A binder for this Actinomycetes ferredoxin faces a problem of mixed chemistry. The site combines small nonpolar patches, exposed backbone groups and a run of acidic side chains, so a 94-residue helical minibinder has to shield grease from water while finding partners for the polar groups it covers. All structures and outcomes here come from computational prediction, and none has been tested experimentally.

Target: MKVTVDQDKCVSSGQCVLNASEVFDQRDEDGVVVLLESEPGPDQIDNARRAAAACPALAIEIQD

Starting binder: PPHYHFSSRSLIKAYYSIEGYVLSLIKGASAALKAKKLRIGVKAFEKASPSELDMIEMMLNDFEEMVLKNHPEHLKEFQELKEKFEEARARILN

Predicted complex (target, then binder):
Amino acid sequence: MKVTVDQDKCVSSGQCVLNASEVFDQRDEDGVVVLLESEPGPDQIDNARRAAAACPALAIEIQD
Amino acid sequence: PPHYHFSSRSLIKAYYSIEGYVLSLIKGASAALKAKKLRIGVKAFEKASPSELDMIEMMLNDFEEMVLKNHPEHLKEFQELKEKFEEARARILN
């Protein structure tokens, strides 16, 4: 699994961090998503998929 | 959001930052994560123009009503964000 983010689309909701805190973080200055791990392990796959689905701006893309 | 007119990206980010804080309360996020989301919300308020402050206040009042009705155990923590908004508004307008 490969994960990418589009920071320009991000609206700072932080549902990414709520769903997958080991894969995503938010910048302190504006809450925009930061990718911590672009190739999460098997234990994070479901969390990363939930984060992508919950993102209100569709700023997260999953590539299998 | 059904009745908000987002005239700026700044208002969009303010709305979703408030929602993100509320969701962290409801989902029982760690104290550290809740504190981070509170700070992010406050930074969105500090960047608001005077004309945007009325819309942000409306958003906060709408979320407060929803929290009171559906998640009253989180009302005090939500009100921390509102208190920070009032402090930011006072600085911007005064």

Each mutant is made from, and compared with, the baseline: the best design so far, initially the starting binder. Residues belong to the binder unless marked as the target's.

## Mutant 1

Is the mutant with p.Tyr16Val and p.Ser24Val going to bind the target worse?

Result: Yes, far worse in the prediction, with no reliable bound arrangement. In the baseline's first helix, Tyr16 lies against target Val11, Ser13 and Pro56, while Ser24 only grazes target Leu18. Valine probably cannot span what the aromatic ring covers, though either substitution could be responsible.

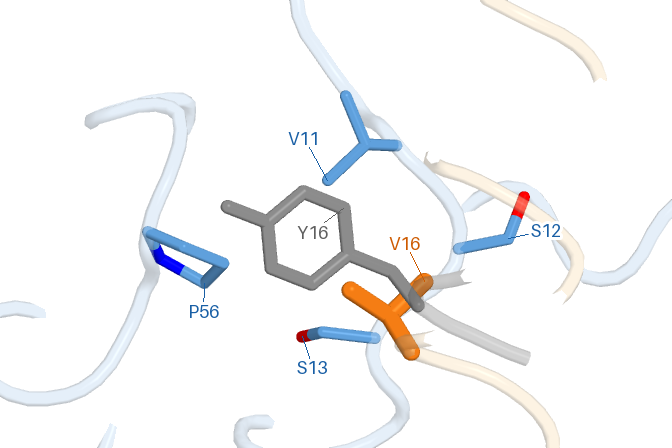
The p.Tyr16Val site near target Val11, Ser13 and Pro56, with the old side chain gray, the new one orange and target residues blue. Only one of the repeated predictions is pictured each time, with dashes for its possible hydrogen bonds; the text goes by what most predictions agree on, which may be fewer bonds.

## Mutant 2

Does p.Lys13Met make a better binder than the baseline?

Result: No, a much poorer one is predicted, and its placement is uncertain. Lys13, in helix 1, rests on target Val11. Methionine offers a similar nonpolar stretch but no charge, which may matter on an acidic target.

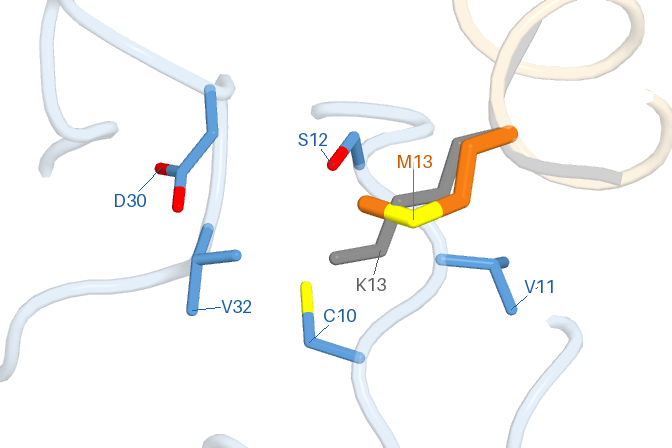
The p.Lys13Met site with target Val11, Ser12 and Asp30.

## Mutant 3

Would p.Lys13Met with p.Ser24Thr bind less well than the baseline?

Result: Yes, less well in the model. Met13 keeps the contact with target Val11 and Thr24 still just brushes target Leu18, but Lys37 loses its packing against that leucine. Preserving the nonpolar contact at position 13 appears insufficient.

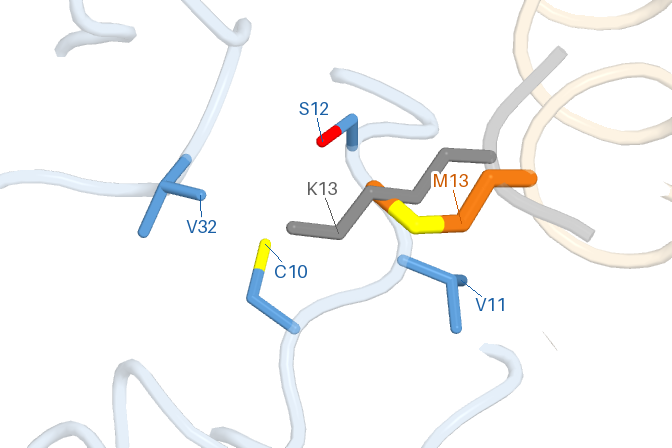
The p.Lys13Met site with target Cys10, Val11 and Val32.

## Mutant 4

After p.Lys13Met and p.Lys27His, does the binder bind more or less avidly?

Result: Less avidly, the prediction suggests, without a dependable complex to inspect. Lys27, in helix 1, lies at the fringe of target Leu18 and Asn19. Two positive charges go at once, and their effects cannot be separated here.

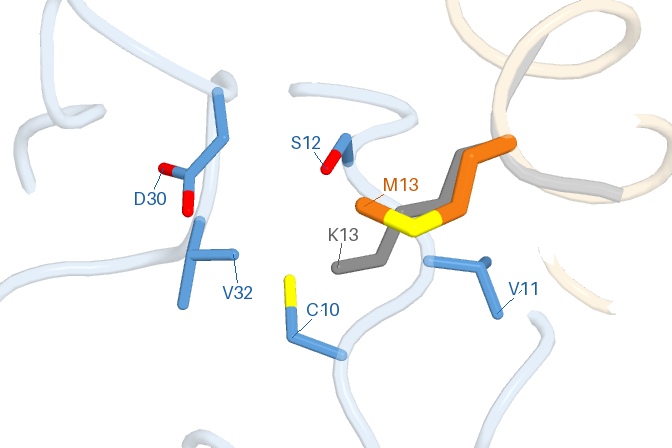
The p.Lys13Met site beside target Val11, Asp30 and Val32.

## Mutant 5

Does p.Lys13Met with p.Val67Ile retain less affinity than the baseline?

Result: Yes, its computed affinity is lower. Met13 touches target Val11 as lysine does, and position 67, in helix 3, has no lasting target contact either way. Every Met13 mutant trails the baseline, suggesting that lysine's charged tip helps, although the contacts do not explain the differing penalties.

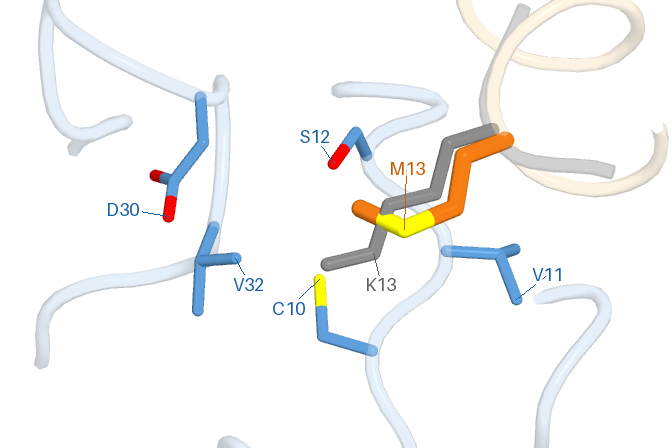
The p.Lys13Met site among target Cys10, Val11 and Ser12.

## Mutant 6

Would you expect p.Ile12Glu with p.Lys37Arg to destabilise the complex?

Result: Yes, destabilisation is predicted, and the binding mode is unresolved. Ile12, in helix 1, packs against target Val11, a poor neighbour for a carboxylate. Lys37, in helix 2, touches target Leu18 and hydrogen-bonds to target Gln26 and the target Gly14 backbone, where arginine's broader head may fit badly. Either could account for the loss.

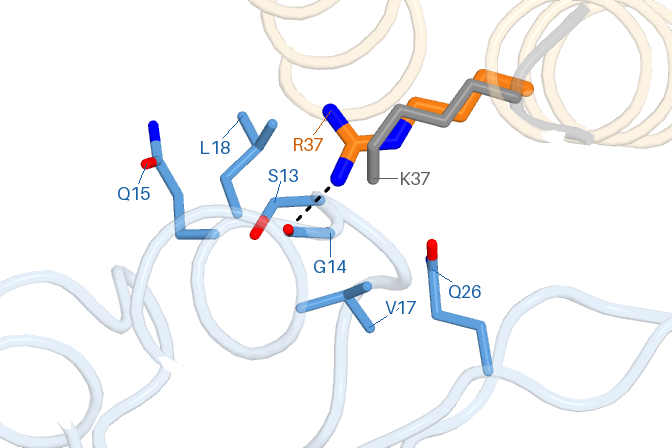
The p.Lys37Arg site with target Gly14, Leu18 and Gln26.

## Mutant 7

Is the mutant with p.Pro2Ser, p.Ser24Thr and p.Lys27His going to bind worse?

Result: No, it is predicted to bind better, and all three substitutions enter the baseline. His27 settles against target Leu18, which lysine only skims. Thr24 stays marginal, and Ser2, in a loop, makes no steady contact. Meanwhile Lys37 leaves target Leu18 and trades its hydrogen bond to target Gln26 for packing, and Leu33 leaves target Val17. The histidine contact is a plausible benefit, but it is not isolated.

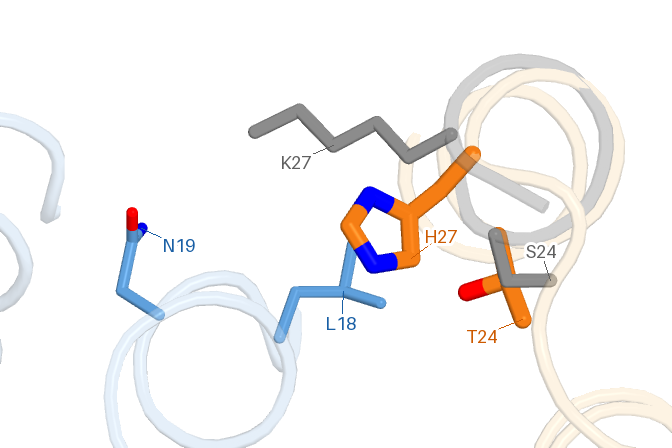
The p.Lys27His and p.Ser24Thr sites with target Leu18 and Asn19.

## Mutant 8

Do p.Tyr16Asp, p.Lys37Met and p.Ile40Leu together make a better binder?

Result: No, the model finds it far poorer and cannot place it reliably. Aspartate puts a charge where Tyr16 covers target Val11 and Pro56. Methionine cannot make Lys37's hydrogen bond to target Gly14, and leucine reshapes the helix 2 side chain that meets target Gln26 and Gly31. The blame cannot be divided.

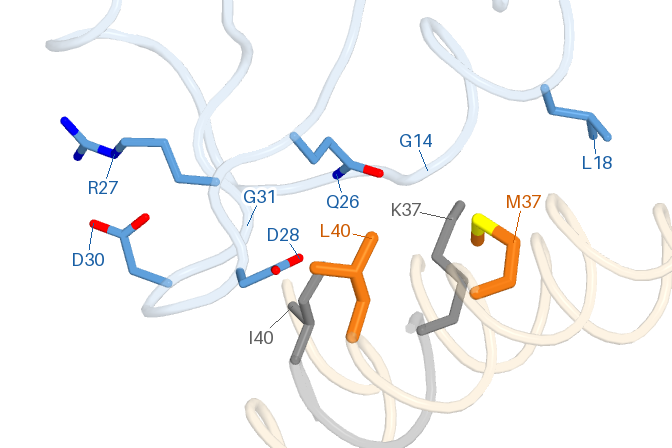
The p.Ile40Leu and p.Lys37Met sites with target Gly14, Gln26 and Gly31.

## Mutant 9

Would p.Ile12Val, p.Tyr16Phe and p.Lys37Arg together bind less well than the baseline?

Result: Yes, far less well by prediction, with no trustworthy docking. Each change looks conservative: a carbon fewer beside target Val11, a hydroxyl removed from the ring over target Ser13 and Pro56, and a bulkier cation near target Gly14. The combination cannot show whether phenylalanine alone is tolerated.

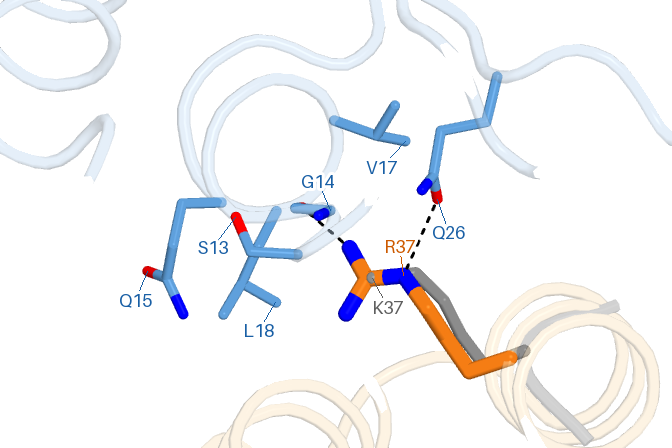
The p.Lys37Arg site with target Gly14, Gln15 and Gln26.

## Mutant 10

After p.Tyr16Val alone, does the binder bind more or less avidly?

Result: Much less avidly, according to the model, which finds no convincing complex. This isolates position 16. A short, branched side chain presumably cannot replace a ring reaching across target Val11, Ser13 and Pro56.

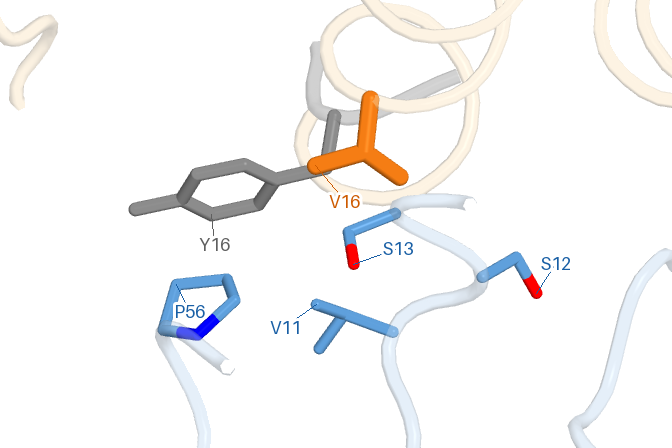
The p.Tyr16Val site with target Val11, Ser13 and Pro56.

## Mutant 11

Does p.Ile12Val retain less affinity than the baseline?

Result: Yes, far less predicted affinity, and the bound position becomes uncertain. Valine is nonpolar and branched like isoleucine but one carbon shorter, so the fit against target Val11 seems to depend on exact size. This substitution could by itself account for mutant 9.

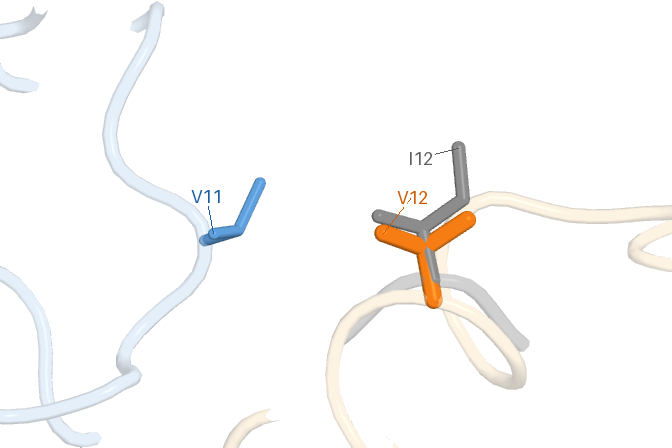
The p.Ile12Val site with target Val11.

## Mutant 12

Would you expect p.Gly41Val to destabilise the complex?

Result: No, the complex is predicted to be greatly stabilised, and Val41 joins the baseline. Neither residue at this helix 2 position has a steady target contact. Nearby, Lys37 gains packing on target Gly14 and exchanges packing on target Gln26 for a hydrogen bond. Glycine makes helices flexible, so valine may act indirectly by steadying this one.

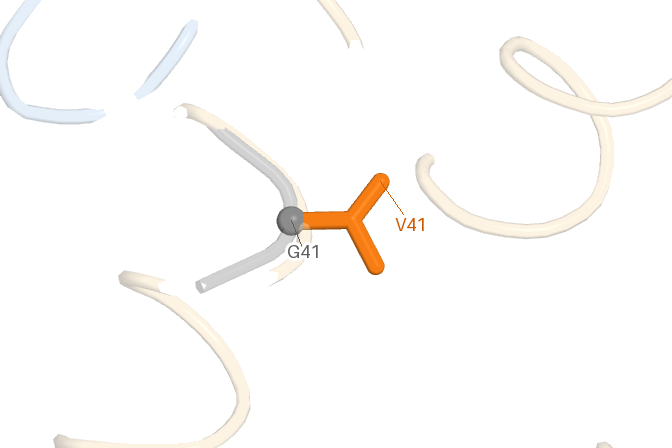
The p.Gly41Val site, with no target residue close enough to be drawn.

## Mutant 13

Is the mutant with p.Lys37Ser and p.Leu38Lys going to bind worse?

Result: No, better binding is predicted, and both substitutions are carried forward. Ser37 gives up lysine's contacts with target Gly14 and Gln26, while neighbouring position 38 remains off the interface. His27 loses its packing on target Leu18 and Arg39 its salt bridge to target Asp28, but Leu33, in helix 2, now lies against target Val17 and Leu18. That nonpolar fit may outweigh the losses, although neither substitution can be credited alone.

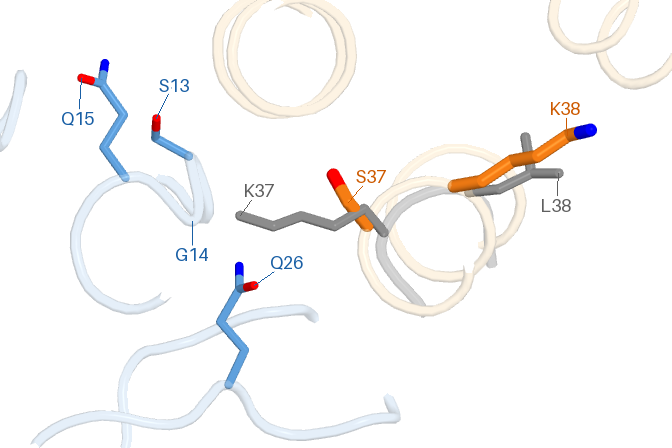
The p.Lys37Ser and p.Leu38Lys sites with target Gly14, Gln15 and Gln26.

## Mutant 14

Do p.Ala29Val and p.Lys36Arg improve on the baseline?

Result: No, the predicted binding is far poorer. Val29, in a loop, packs against target Leu18, which alanine hardly reaches, but Leu33 loses both target Val17 and Leu18. In helix 2, Arg36 keeps lysine's salt bridges to target Asp25 and Asp28 and its hydrogen bond to the target Gln26 backbone, yet no longer packs on that glutamine. Arg39 regains its salt bridge. Either loss of packing could matter.

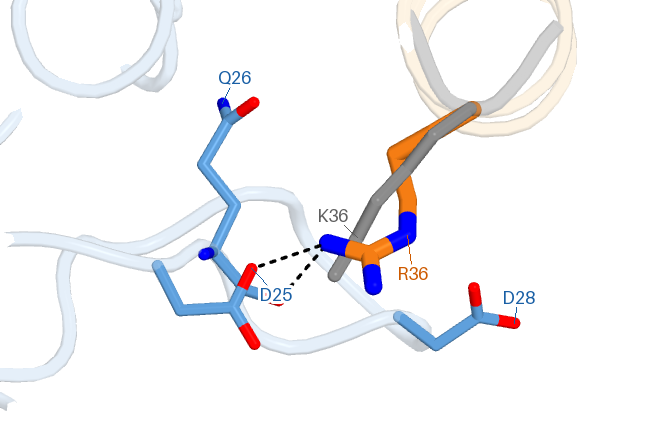
The p.Lys36Arg site with target Asp25, Gln26 and Asp28.

## Mutant 15

Would p.Ile12Asp with p.Leu33Gln bind less well than the baseline?

Result: Yes, it is expected to bind less well. Asp12 scarcely reaches target Val11, and Arg9 loses a hydrogen bond to the backbone of target Lys9. Gln33 still meets target Val17 and Leu18, but brings a polar amide to a greasy patch. Both substitutions plausibly weaken hydrophobic burial.

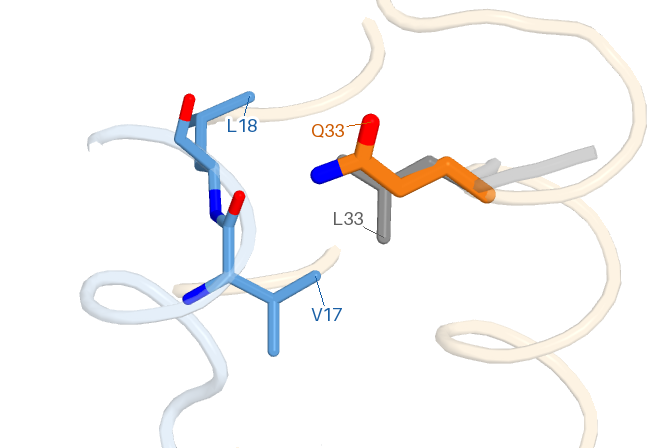
The p.Leu33Gln site with target Val17 and Leu18.

## Mutant 16

After p.Ile12Val and p.Lys47Phe, does the binder bind more or less avidly?

Result: Far less avidly in the prediction. Val12 still touches target Val11, though perhaps less snugly. Phe47, in helix 2, cannot donate lysine's hydrogen bond to the target Glu29 backbone and makes no lasting contact. Since Val12 is costly alone, the contribution of Phe47 remains uncertain.

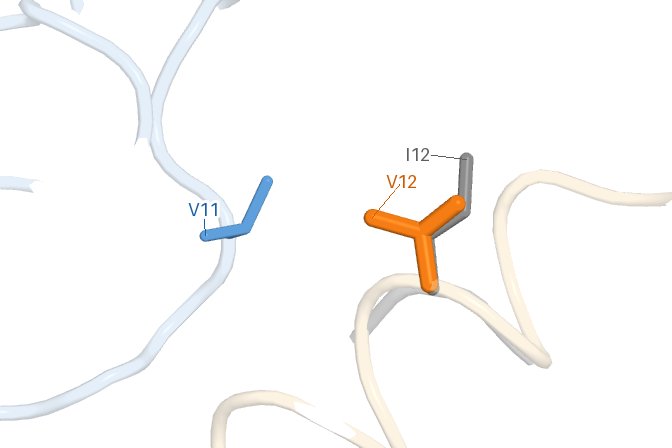
The p.Ile12Val site beside target Val11.

## Mutant 17

Does p.Lys36Arg alone retain less affinity than the baseline?

Result: Yes, its modelled affinity is much lower. As in mutant 14, the salt bridges and backbone hydrogen bond survive and Arg39 reaches target Asp28, but packing on target Gln26 disappears. Leu33 stays in place this time. Charge alone seems insufficient, and lysine's slimmer shape probably suits the site better than a flat guanidinium group.

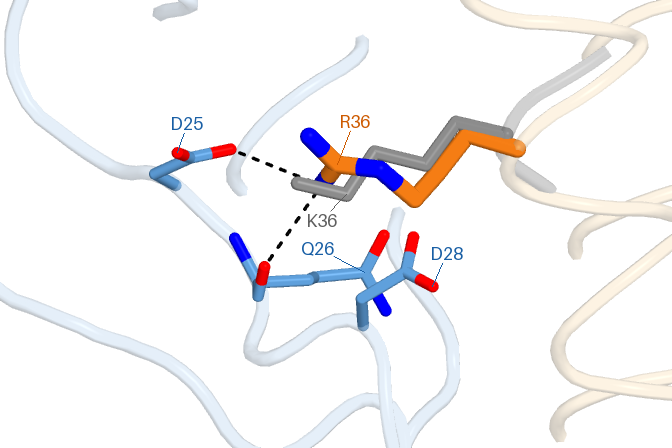
The p.Lys36Arg site among target Asp25, Gln26 and Asp28.

## Mutant 18

Would you expect p.Lys43Met to destabilise the complex?

Result: Yes, strong destabilisation is predicted. Met43, in helix 2, preserves the packing on target Glu29 but loses the hydrogen bond to the target Asp28 backbone. This acidic loop apparently needs lysine's charged, hydrogen-bonding tip as well as its carbon chain.

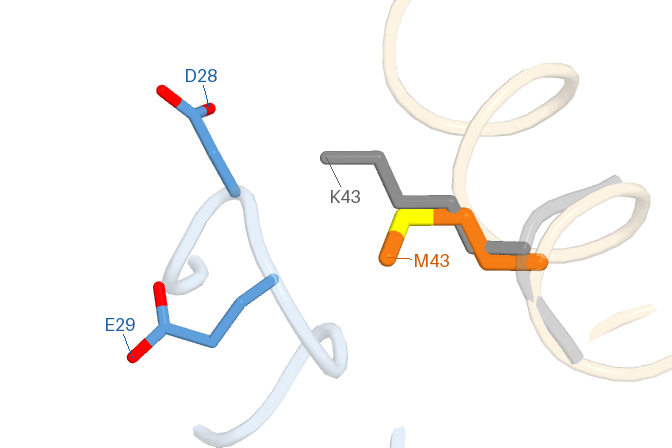
The p.Lys43Met site with target Asp28 and Glu29.

## What the target wants

The best design is mutant 13, carrying p.Pro2Ser, p.Ser24Thr, p.Lys27His, p.Lys37Ser, p.Leu38Lys and p.Gly41Val. It is predicted to bind far better than the starting binder, with a confidently modelled interface.

Final binder: PSHYHFSSRSLIKAYYSIEGYVLTLIHGASAALKAKSKRIVVKAFEKASPSELDMIEMMLNDFEEMVLKNHPEHLKEFQELKEKFEEARARILN

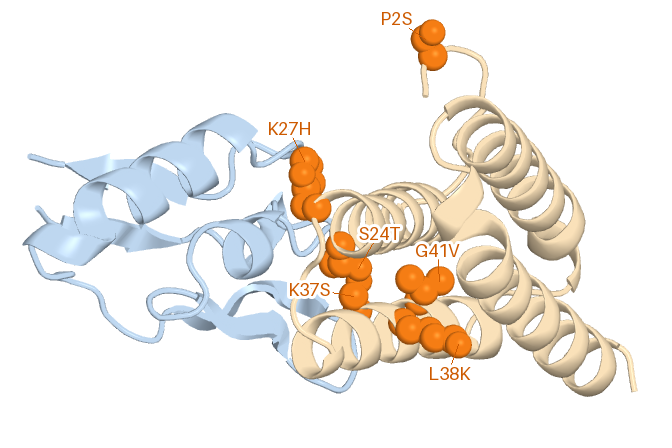
The final complex, with the target pale blue, the binder pale orange and side chains that differ from the start as orange spheres.

On helix 1, the predictions favor Ile12, Lys13 and Tyr16 gathered around target Val11, with the aromatic ring extending to target Ser13 and Pro56. Arg9 bonds to the backbone of target Asp8, Lys9 and Cys10, and Leu23 rests on target Gln15, though neither is varied here.

On helix 2, they favor lysines at 36 and 43 facing the target's acidic stretch from Asp25 to Glu29, and valine over glycine at 41, outside the interface. Nonpolar Leu33 on target Val17 and Leu18, Ile40 on target Gln26 and Gly31, and Lys47 at the target Glu29 backbone also look worth keeping, although they are changed only in combinations. Position 37 need not contact the target.

The predictions argue against shrinking positions 12 or 16, putting acids there, replacing Lys13 or Lys43 with methionine, and assuming that arginine can stand in for Lys36.